The target is a CENP-V/GFA domain-containing protein from Pseudomonadota.

Target sequence: MNTGSCLCGEIQFKVSATPQKVSHCHCFMCQKQHGAAFATYARFKRVDITYLSGIESLRTYRSSAEVERKFCMLCGSNIEWAMPAIMSDCVAIALASLDDQSFVGEIKVLHRQSSAQWLDASCVIEDD

Starting binder: GPERMYRRLFKAAKKFISAKDAKKLVKFAKGTKKRYRVLMKAAKQKDANGLIEILSFVLLIEQ

Structure prediction before any mutation:
């Protein structure tokens, strides 16, 4: 059994199975929604996700027809990505919202050709 | 028949995504009539972002 939460802790959930797939999605919408170079999502069966508290603080953004993205209304953490009308038995969970991520092995990279222009920029590593 | 229906979806989707990815959307569409209608509507409305978003989820669930 694994658990997860939003940043502020308002939303708490558990997952009763390991995810079947994990992806880094580089599409424009994932970049915009997350303010990041890509978004990392893990796929679960809907029945494997149980909210323990704070579900009333989830808000839904319908990013396109039949696609929903759910986030914490208090802190903005992205939690769910789903297509409830055309794939009601599946949900994708923001990987970083899970407390234990040690199950992750292979990650599928999606839409790499749409990557952020700065993804491959040189990095300066600070020592502390 | 159903073959023409899916060829029309493939042709319409290919305007916005690669042929390889359009084939994956067609495979997804074959699962239910609602999936076909949603994808064909998005393609007809030139909703490229909607097609790409559905494709992203399909790719997450595909082996």
């Amino acid at each position: 059994m694994n658990t997860g939460s939003c940043l502020c802790g308002e939303i708490q959930f558990k997952v009763s199975a390991t995810p079947q797939k994990v992806s880094h999605c580089h599409c424009f919408m994932c970049q915009k929604q997350h303010g990041a170079a890509f978004a990392t999502y893990a796929r679960f069966k809907r029945v494997d996700i149980t909210y323990l508290s704070g579900i009333e603080s989830l808000r839904t953004y319908r990013s396109s027809a039949e696609v929903e993205r759910k986030f914490c209304m208090l802190c903005g953490s992205n939690i769910e990505w789903a297509m409830p009308a055309i794939m009601s038995d599946c949900v994708a969970i923001a990987l970083a919202s899970l407390d234990d991520q040690s199950f992750v092995g292979e990650i599928k990279v999606l839409h790499r050709q749409s990557s952020a222009q700065w993804l491959d920029a040189s990095c300066v590593i600070e020592d502390d | 028949g159903p073959e023409r229906m899916y060829r029309r979806l493939f042709k319409a989707a290919k305007k916005f995504i690669s042929a390889k990815d359009a084939k994956k959307l067609v495979k997804f569409a074959k699962g239910t009539k609602k999936r076909y209608r949603v994808l064909m509507k998005a393609a007809k409305q030139k909703d490229a972002n909607g097609l790409i978003e559905i494709l992203s989820f399909v790719l997450l669930i595909e082996q």

All structures and binding changes here are computed predictions, not laboratory measurements.

Round 1 makes the replacement R35K in the binder's third helix, and predicted binding is reduced. The arginine lies against target I86 and hydrogen-bonds to its backbone, whereas lysine only grazes that residue. Both are positively charged, so the difference probably comes from the reach and hydrogen-bonding geometry of arginine's guanidinium group. The starting sequence remains the working design.

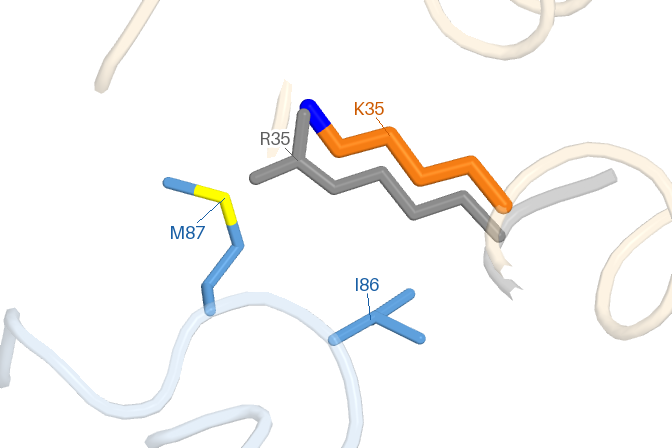
R35K beside target I86 and M87, with the old side chain in gray, the new one in orange and target residues in blue. Each close-up shows one of several predicted models, with close polar atoms joined by dashes; only those that persist from model to model count as bonds in the text.

Round 2 tries E53N in the binder's fourth helix, and computed binding goes down sharply. The glutamate rests on target M29 and V67, hydrogen-bonds to S63 and S64, and forms a salt bridge with R69. Asparagine keeps all these partners but can offer R69 only a neutral hydrogen bond. The missing charge is the likely cost, though binder L59 also loses its backbone hydrogen bond to target K108. E53 stays.

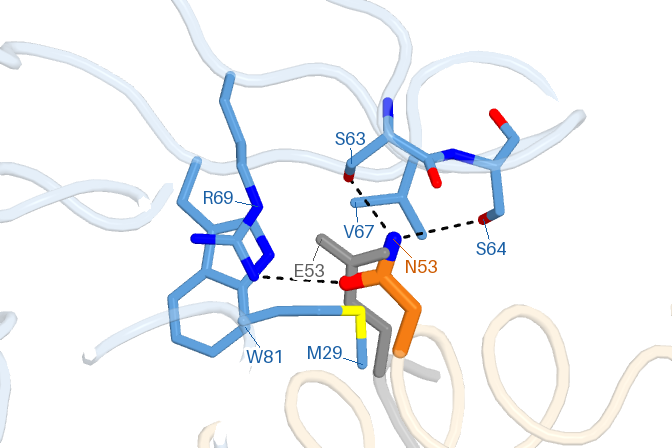
E53N among target M29, S63, S64, V67, R69 and W81.

In round 3, L55Y on the same helix comes out far behind in the prediction. Leucine sits against target H111. The tyrosine variant cannot be placed reliably on the target, so there are no new contacts to compare. A larger, stiffer side chain may be hard to fit here, but that is a guess. The leucine is kept.

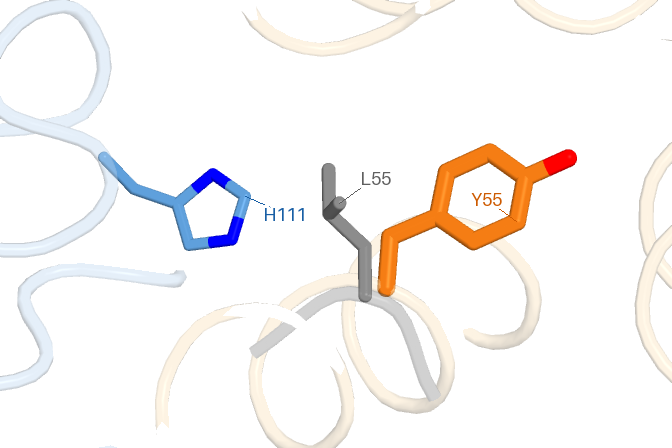
L55Y next to target H111.

With I52R in round 4, also in the fourth helix, predicted binding is essentially unchanged. Isoleucine contacts target M29 and H111, while arginine only brushes H111, and binder N49 comes away from M29 too. The contacts do not explain why these losses cost so little. The replacement is not carried forward.

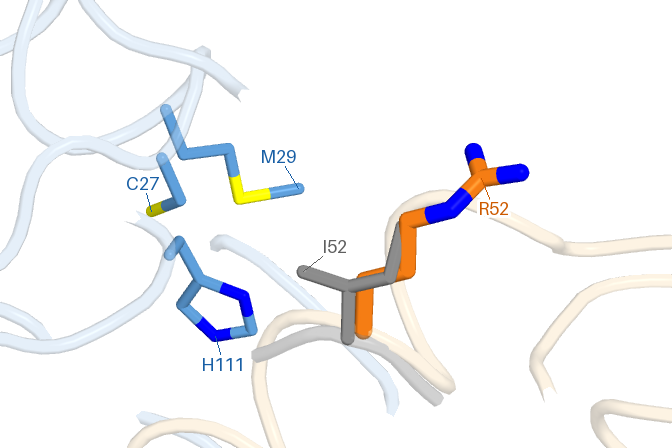
I52R near target C27, M29 and H111.

Round 5 moves one helical turn along to S56N, and the modelled interaction gets weaker. Serine tucks against target W81 and hydrogen-bonds to H111. Asparagine does both and also reaches target C25 and C27, but binder L55 loses touch with target H111, and binder L60 with target K21. The extra bulk may be nudging the helix out of place, so the added contacts bring no net gain. Serine stays.

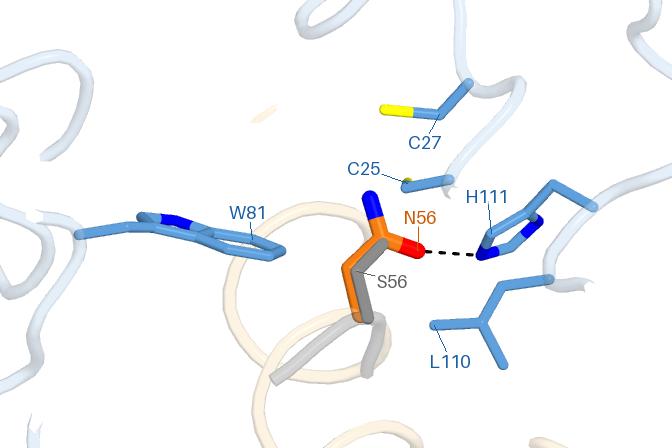
S56N surrounded by target C25, C27, W81, L110 and H111.

Round 6 introduces I61E in the loop after the binder's fourth helix, and predicted binding is improved. Isoleucine leans on target R43 and M87, and glutamate keeps only the M87 contact. Elsewhere, binder K34 and I54 pick up target A85 and I86 respectively, and binder E53 gains a hydrogen bond to the backbone of target S64. Binder K24 also no longer sits close to the like charge of target K108.

An acidic side chain plausibly suits the neighbourhood of the positive R43, although no salt bridge appears in this round and the shifts elsewhere may contribute. I61E joins the working design.

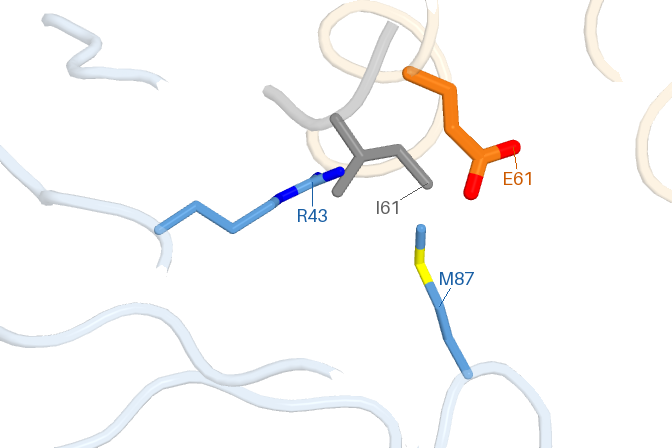
I61E with target R43 and M87.

On that background, round 7 tests L60M at the end of the fourth helix. Computed binding goes down. Leucine nestles among target K21, S23, R43, K108 and L110, while methionine trades them all for W81. The backbone hydrogen bond from binder F57 to target R43 disappears as well. Both side chains are hydrophobic, which suggests that leucine's branched shape fills this spot better than a flexible, unbranched chain. L60 is retained.

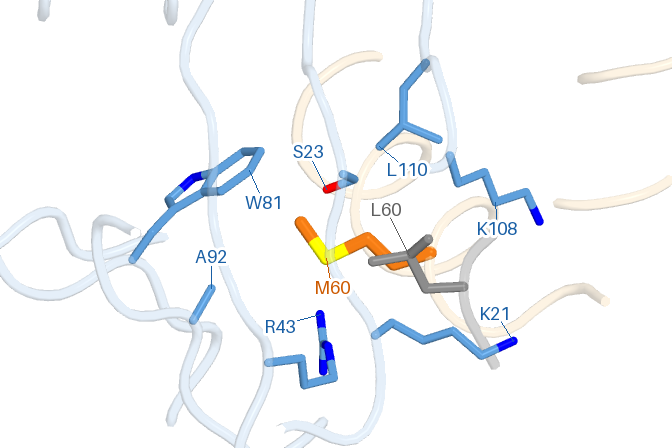
L60M among target K21, S23, R43, W81, K108 and L110.

Round 8 is S56T, which comes out behind the working design in the prediction. Threonine preserves the hydrogen bond to target H111 but loses serine's contact with W81. Farther off, binder R35 and I54 both let go of target I86. Since the hydroxyl is still there, the added methyl group seems to disturb how the helix sits. The replacement is dropped.

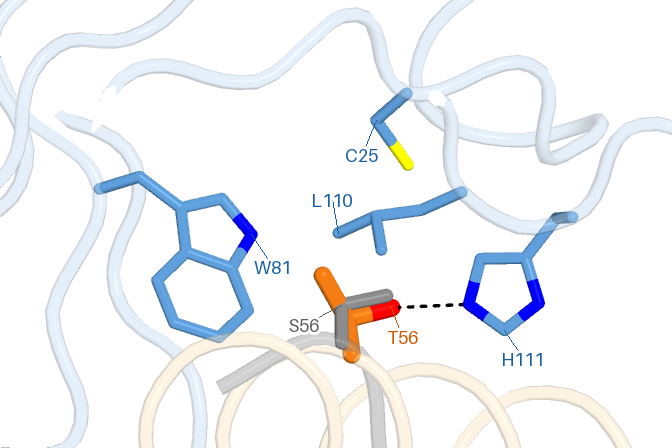
S56T beside target C25, W81, L110 and H111.

In round 9, S56L makes predicted binding much weaker. Leucine touches a wider patch than serine, covering target C25, C27, W81, L110 and H111, but its side chain cannot hydrogen-bond to H111. As with asparagine, binder L55 loses its contact with that histidine. Extra bulk together with the loss of a polar partner would account for the large penalty, and the working design keeps its serine.

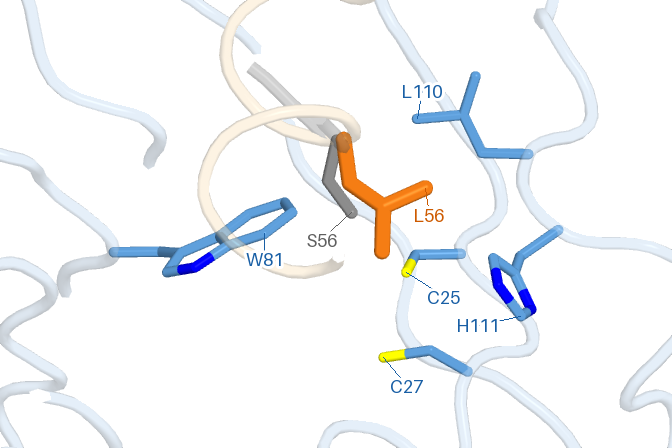
S56L with target C25, C27, W81, L110 and H111.

Round 10 places G50T near the start of the fourth helix, and the modelled interaction gets stronger. Glycine, having no side chain, hardly reaches target S64. Threonine settles against target S64 and A65 and hydrogen-bonds to the A65 backbone, while binder E53 gains close contact with target S64 and W81. A small polar side chain appears to fill unused space beside this target loop, and replacing a flexible glycine may also steady the helix. The working design now carries G50T and I61E.

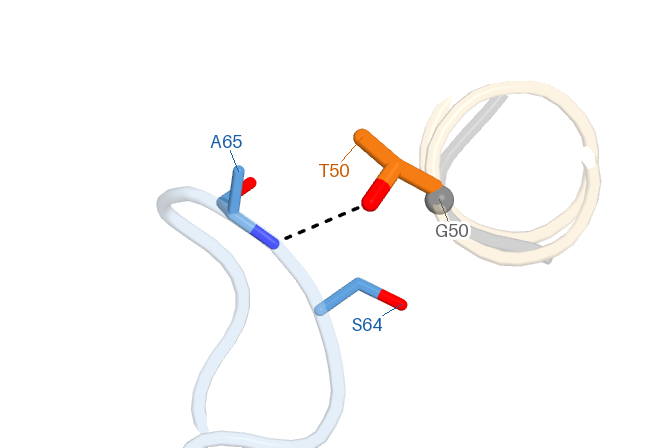
G50T next to target S64 and A65.

For F57M in round 11, predicted binding is reduced. From the fourth helix, phenylalanine contacts target R43, W81, A82, M83 and M87, and its backbone hydrogen-bonds to R43. Methionine holds on to W81 and M83 and finds target A92, but gives up the rest. Binder L60 also slips off target K108 and L110. This largely hydrophobic pocket seems to prefer the broad, flat phenyl ring, so F57 stays.

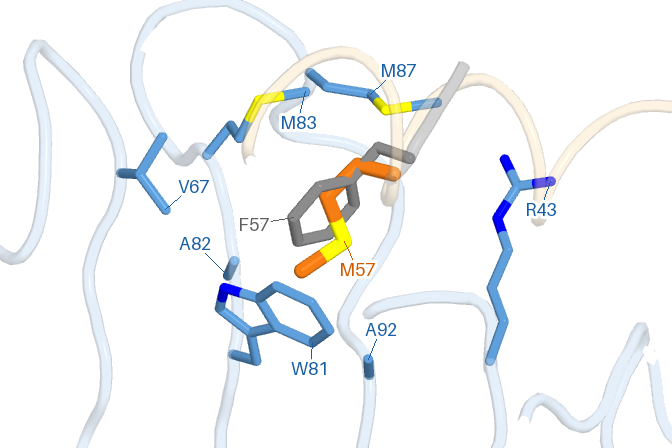
F57M among target R43, W81, A82, M83, M87 and A92.

Round 12 brings S56H, and computed binding goes down steeply. Histidine presses against target C27, W81 and H111 without making serine's hydrogen bond to H111. The backbone hydrogen bond that binder I52 makes to H111 in the working design is lost too. Although the ring is polar, it is probably too large to line up as the small hydroxyl does. It is not adopted.

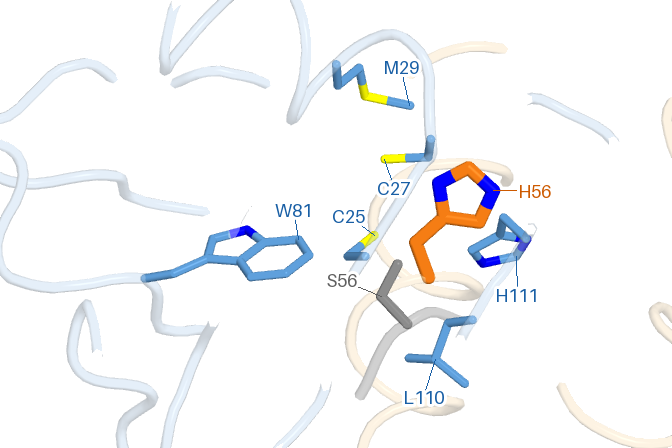
S56H near target C25, C27, M29, W81, L110 and H111.

In round 13, I52H leaves the modelled interaction far weaker. Isoleucine covers target M29 and H111, with its backbone hydrogen-bonded to H111, whereas histidine makes only glancing contact with H111. Further along the helix, binder F57 loses its backbone bond to target R43, and binder L60 parts from target K108 and L110.

Lost local packing is unlikely to be the whole explanation, because arginine gives up the same packing in round 4 at no clear cost. A rigid ring may be harder to accommodate than a flexible chain, but the working design also differs between the two rounds. I52 is kept.

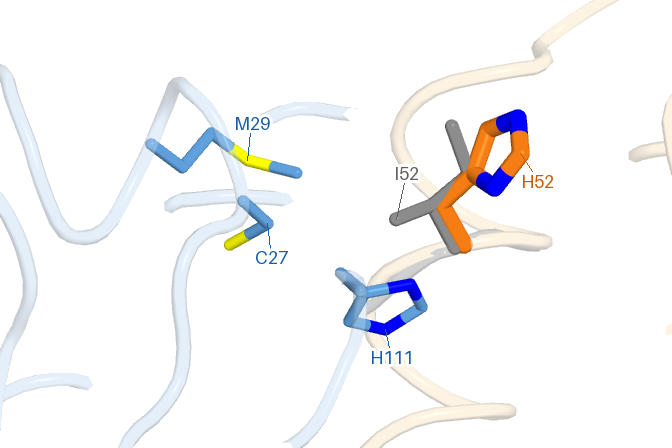
I52H beside target C27, M29 and H111.

Round 14 adds a hydroxyl group with F57Y, and the variant comes out behind in the prediction. Tyrosine still meets target R43, W81, M83 and M87, but lacks phenylalanine's A82 contact and backbone hydrogen bond to R43. Binder R35 also separates from target I86, and binder T50 from target S64. The pocket may have no comfortable place for a polar tip on the ring. Phenylalanine remains.

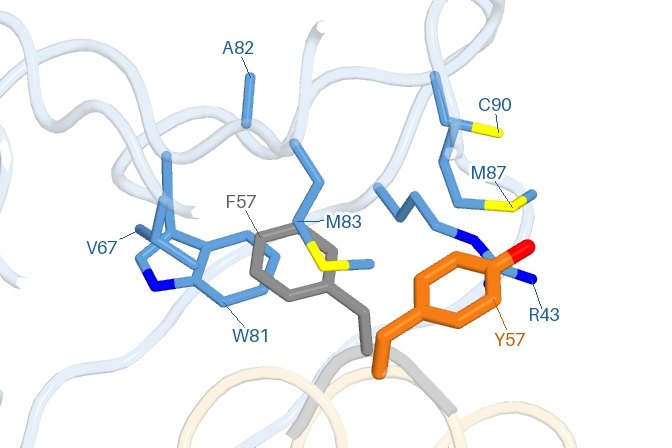
F57Y with target R43, V67, W81, A82, M83, M87 and C90.

Round 15 shortens the side chain of the binder's last residue with Q63N, and computed binding stays about level. Neither amide makes a lasting contact with the target, which fits a loose chain end outside the interface. The working design keeps its glutamine.

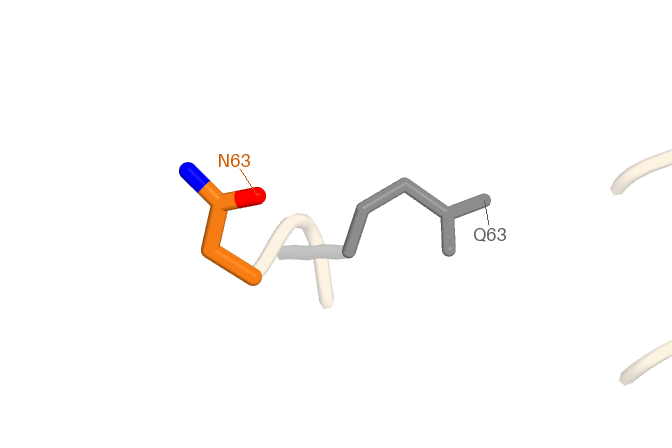
Q63N on the binder, with no target residue close enough to be drawn.

Round 16 repeats S56T, now with G50T present, and predicted binding is greatly reduced. This time threonine keeps both the contact with target W81 and the hydrogen bond to H111. The losses lie elsewhere: binder I52 no longer hydrogen-bonds to target H111, binder T50 leaves target S64, and binder R35 stops resting on target I86. The local contacts do not explain the size of the drop, but it fits the idea that even slight extra bulk here shifts the helix. Serine is retained.

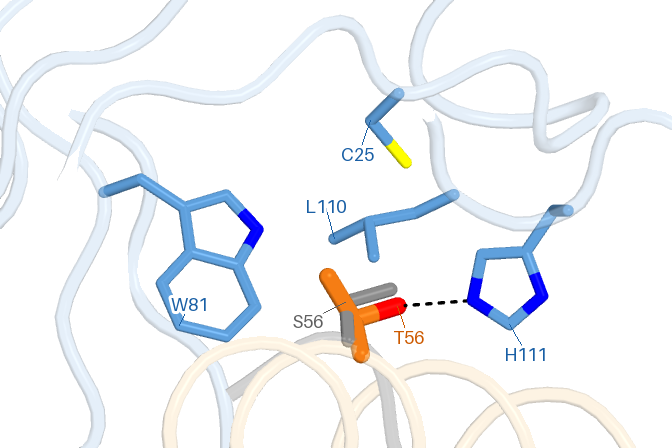
S56T in the G50T background, near target C25, W81, L110 and H111.

Round 17 makes V38I in the third helix, which comes out far behind in the prediction. Valine touches target E66, and isoleucine reaches both E66 and I86. Binder K34 gains a hydrogen bond to the backbone of target A85, but binder K34 and R35 both lose their hold on I86, including the arginine's hydrogen bond to its backbone. The larger side chain may be displacing its neighbours from this target loop. V38 stays.

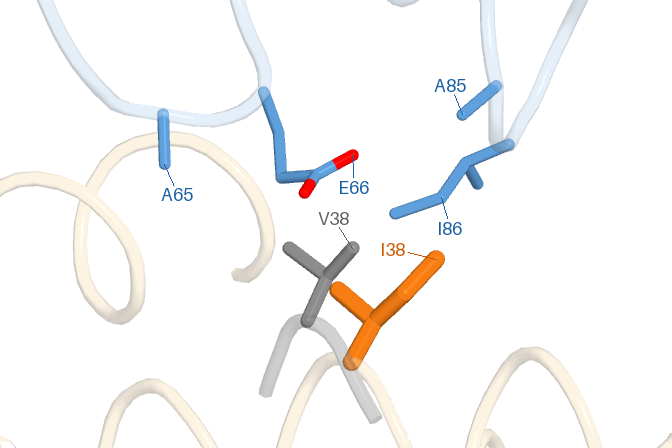
V38I among target A65, E66, A85 and I86.

The best design overall is the starting binder plus I61E and G50T. Its predicted binding is much stronger than that of the start, and its interface is modelled with confidence.

Final binder: GPERMYRRLFKAAKKFISAKDAKKLVKFAKGTKKRYRVLMKAAKQKDANTLIEILSFVLLEEQ

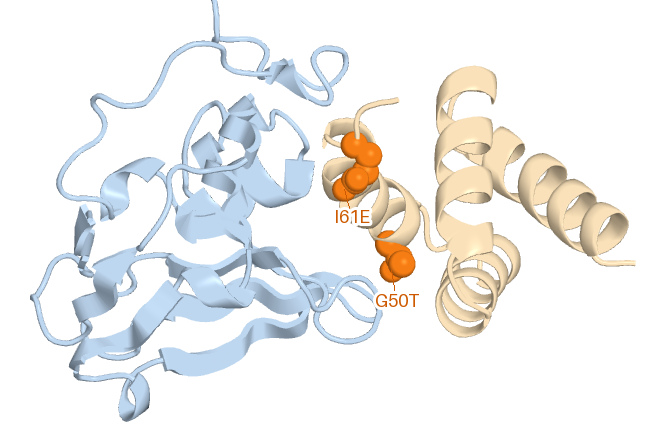
The whole final complex, with the target in pale blue, the binder in pale orange and the changed side chains, T50 and E61, as orange spheres.

Against this target, the predictions favor a binder whose fourth helix carries most of the interface. Its hydrophobic anchors are phenylalanine at 57, in the pocket around target W81, M83 and M87, and leucine at 60, among target K21, R43 and L110. Binder I52 and L55 lie against target H111, although arginine is tolerated at 52 in the starting background.

The favored polar residues are glutamate at 53, paired with target R69 and hydrogen-bonded to S63 and S64, and a small serine at 56, bonded to target H111. Threonine at 50 engages the backbone of target A65, and glutamate at 61 forms a salt bridge with target R43 in the final model. On the third helix, the predictions prefer arginine at 35 to hold the backbone of target I86, with a compact valine at 38.

On the binder, they argue against anything larger than serine at 56, a neutral amide at 53, methionine at 57 or 60, tyrosine at 55 or 57, and histidine at 52. Even conservative replacements such as R35K and V38I reduce predicted binding, so judge a new side chain by what its neighbours lose as well as by what it touches.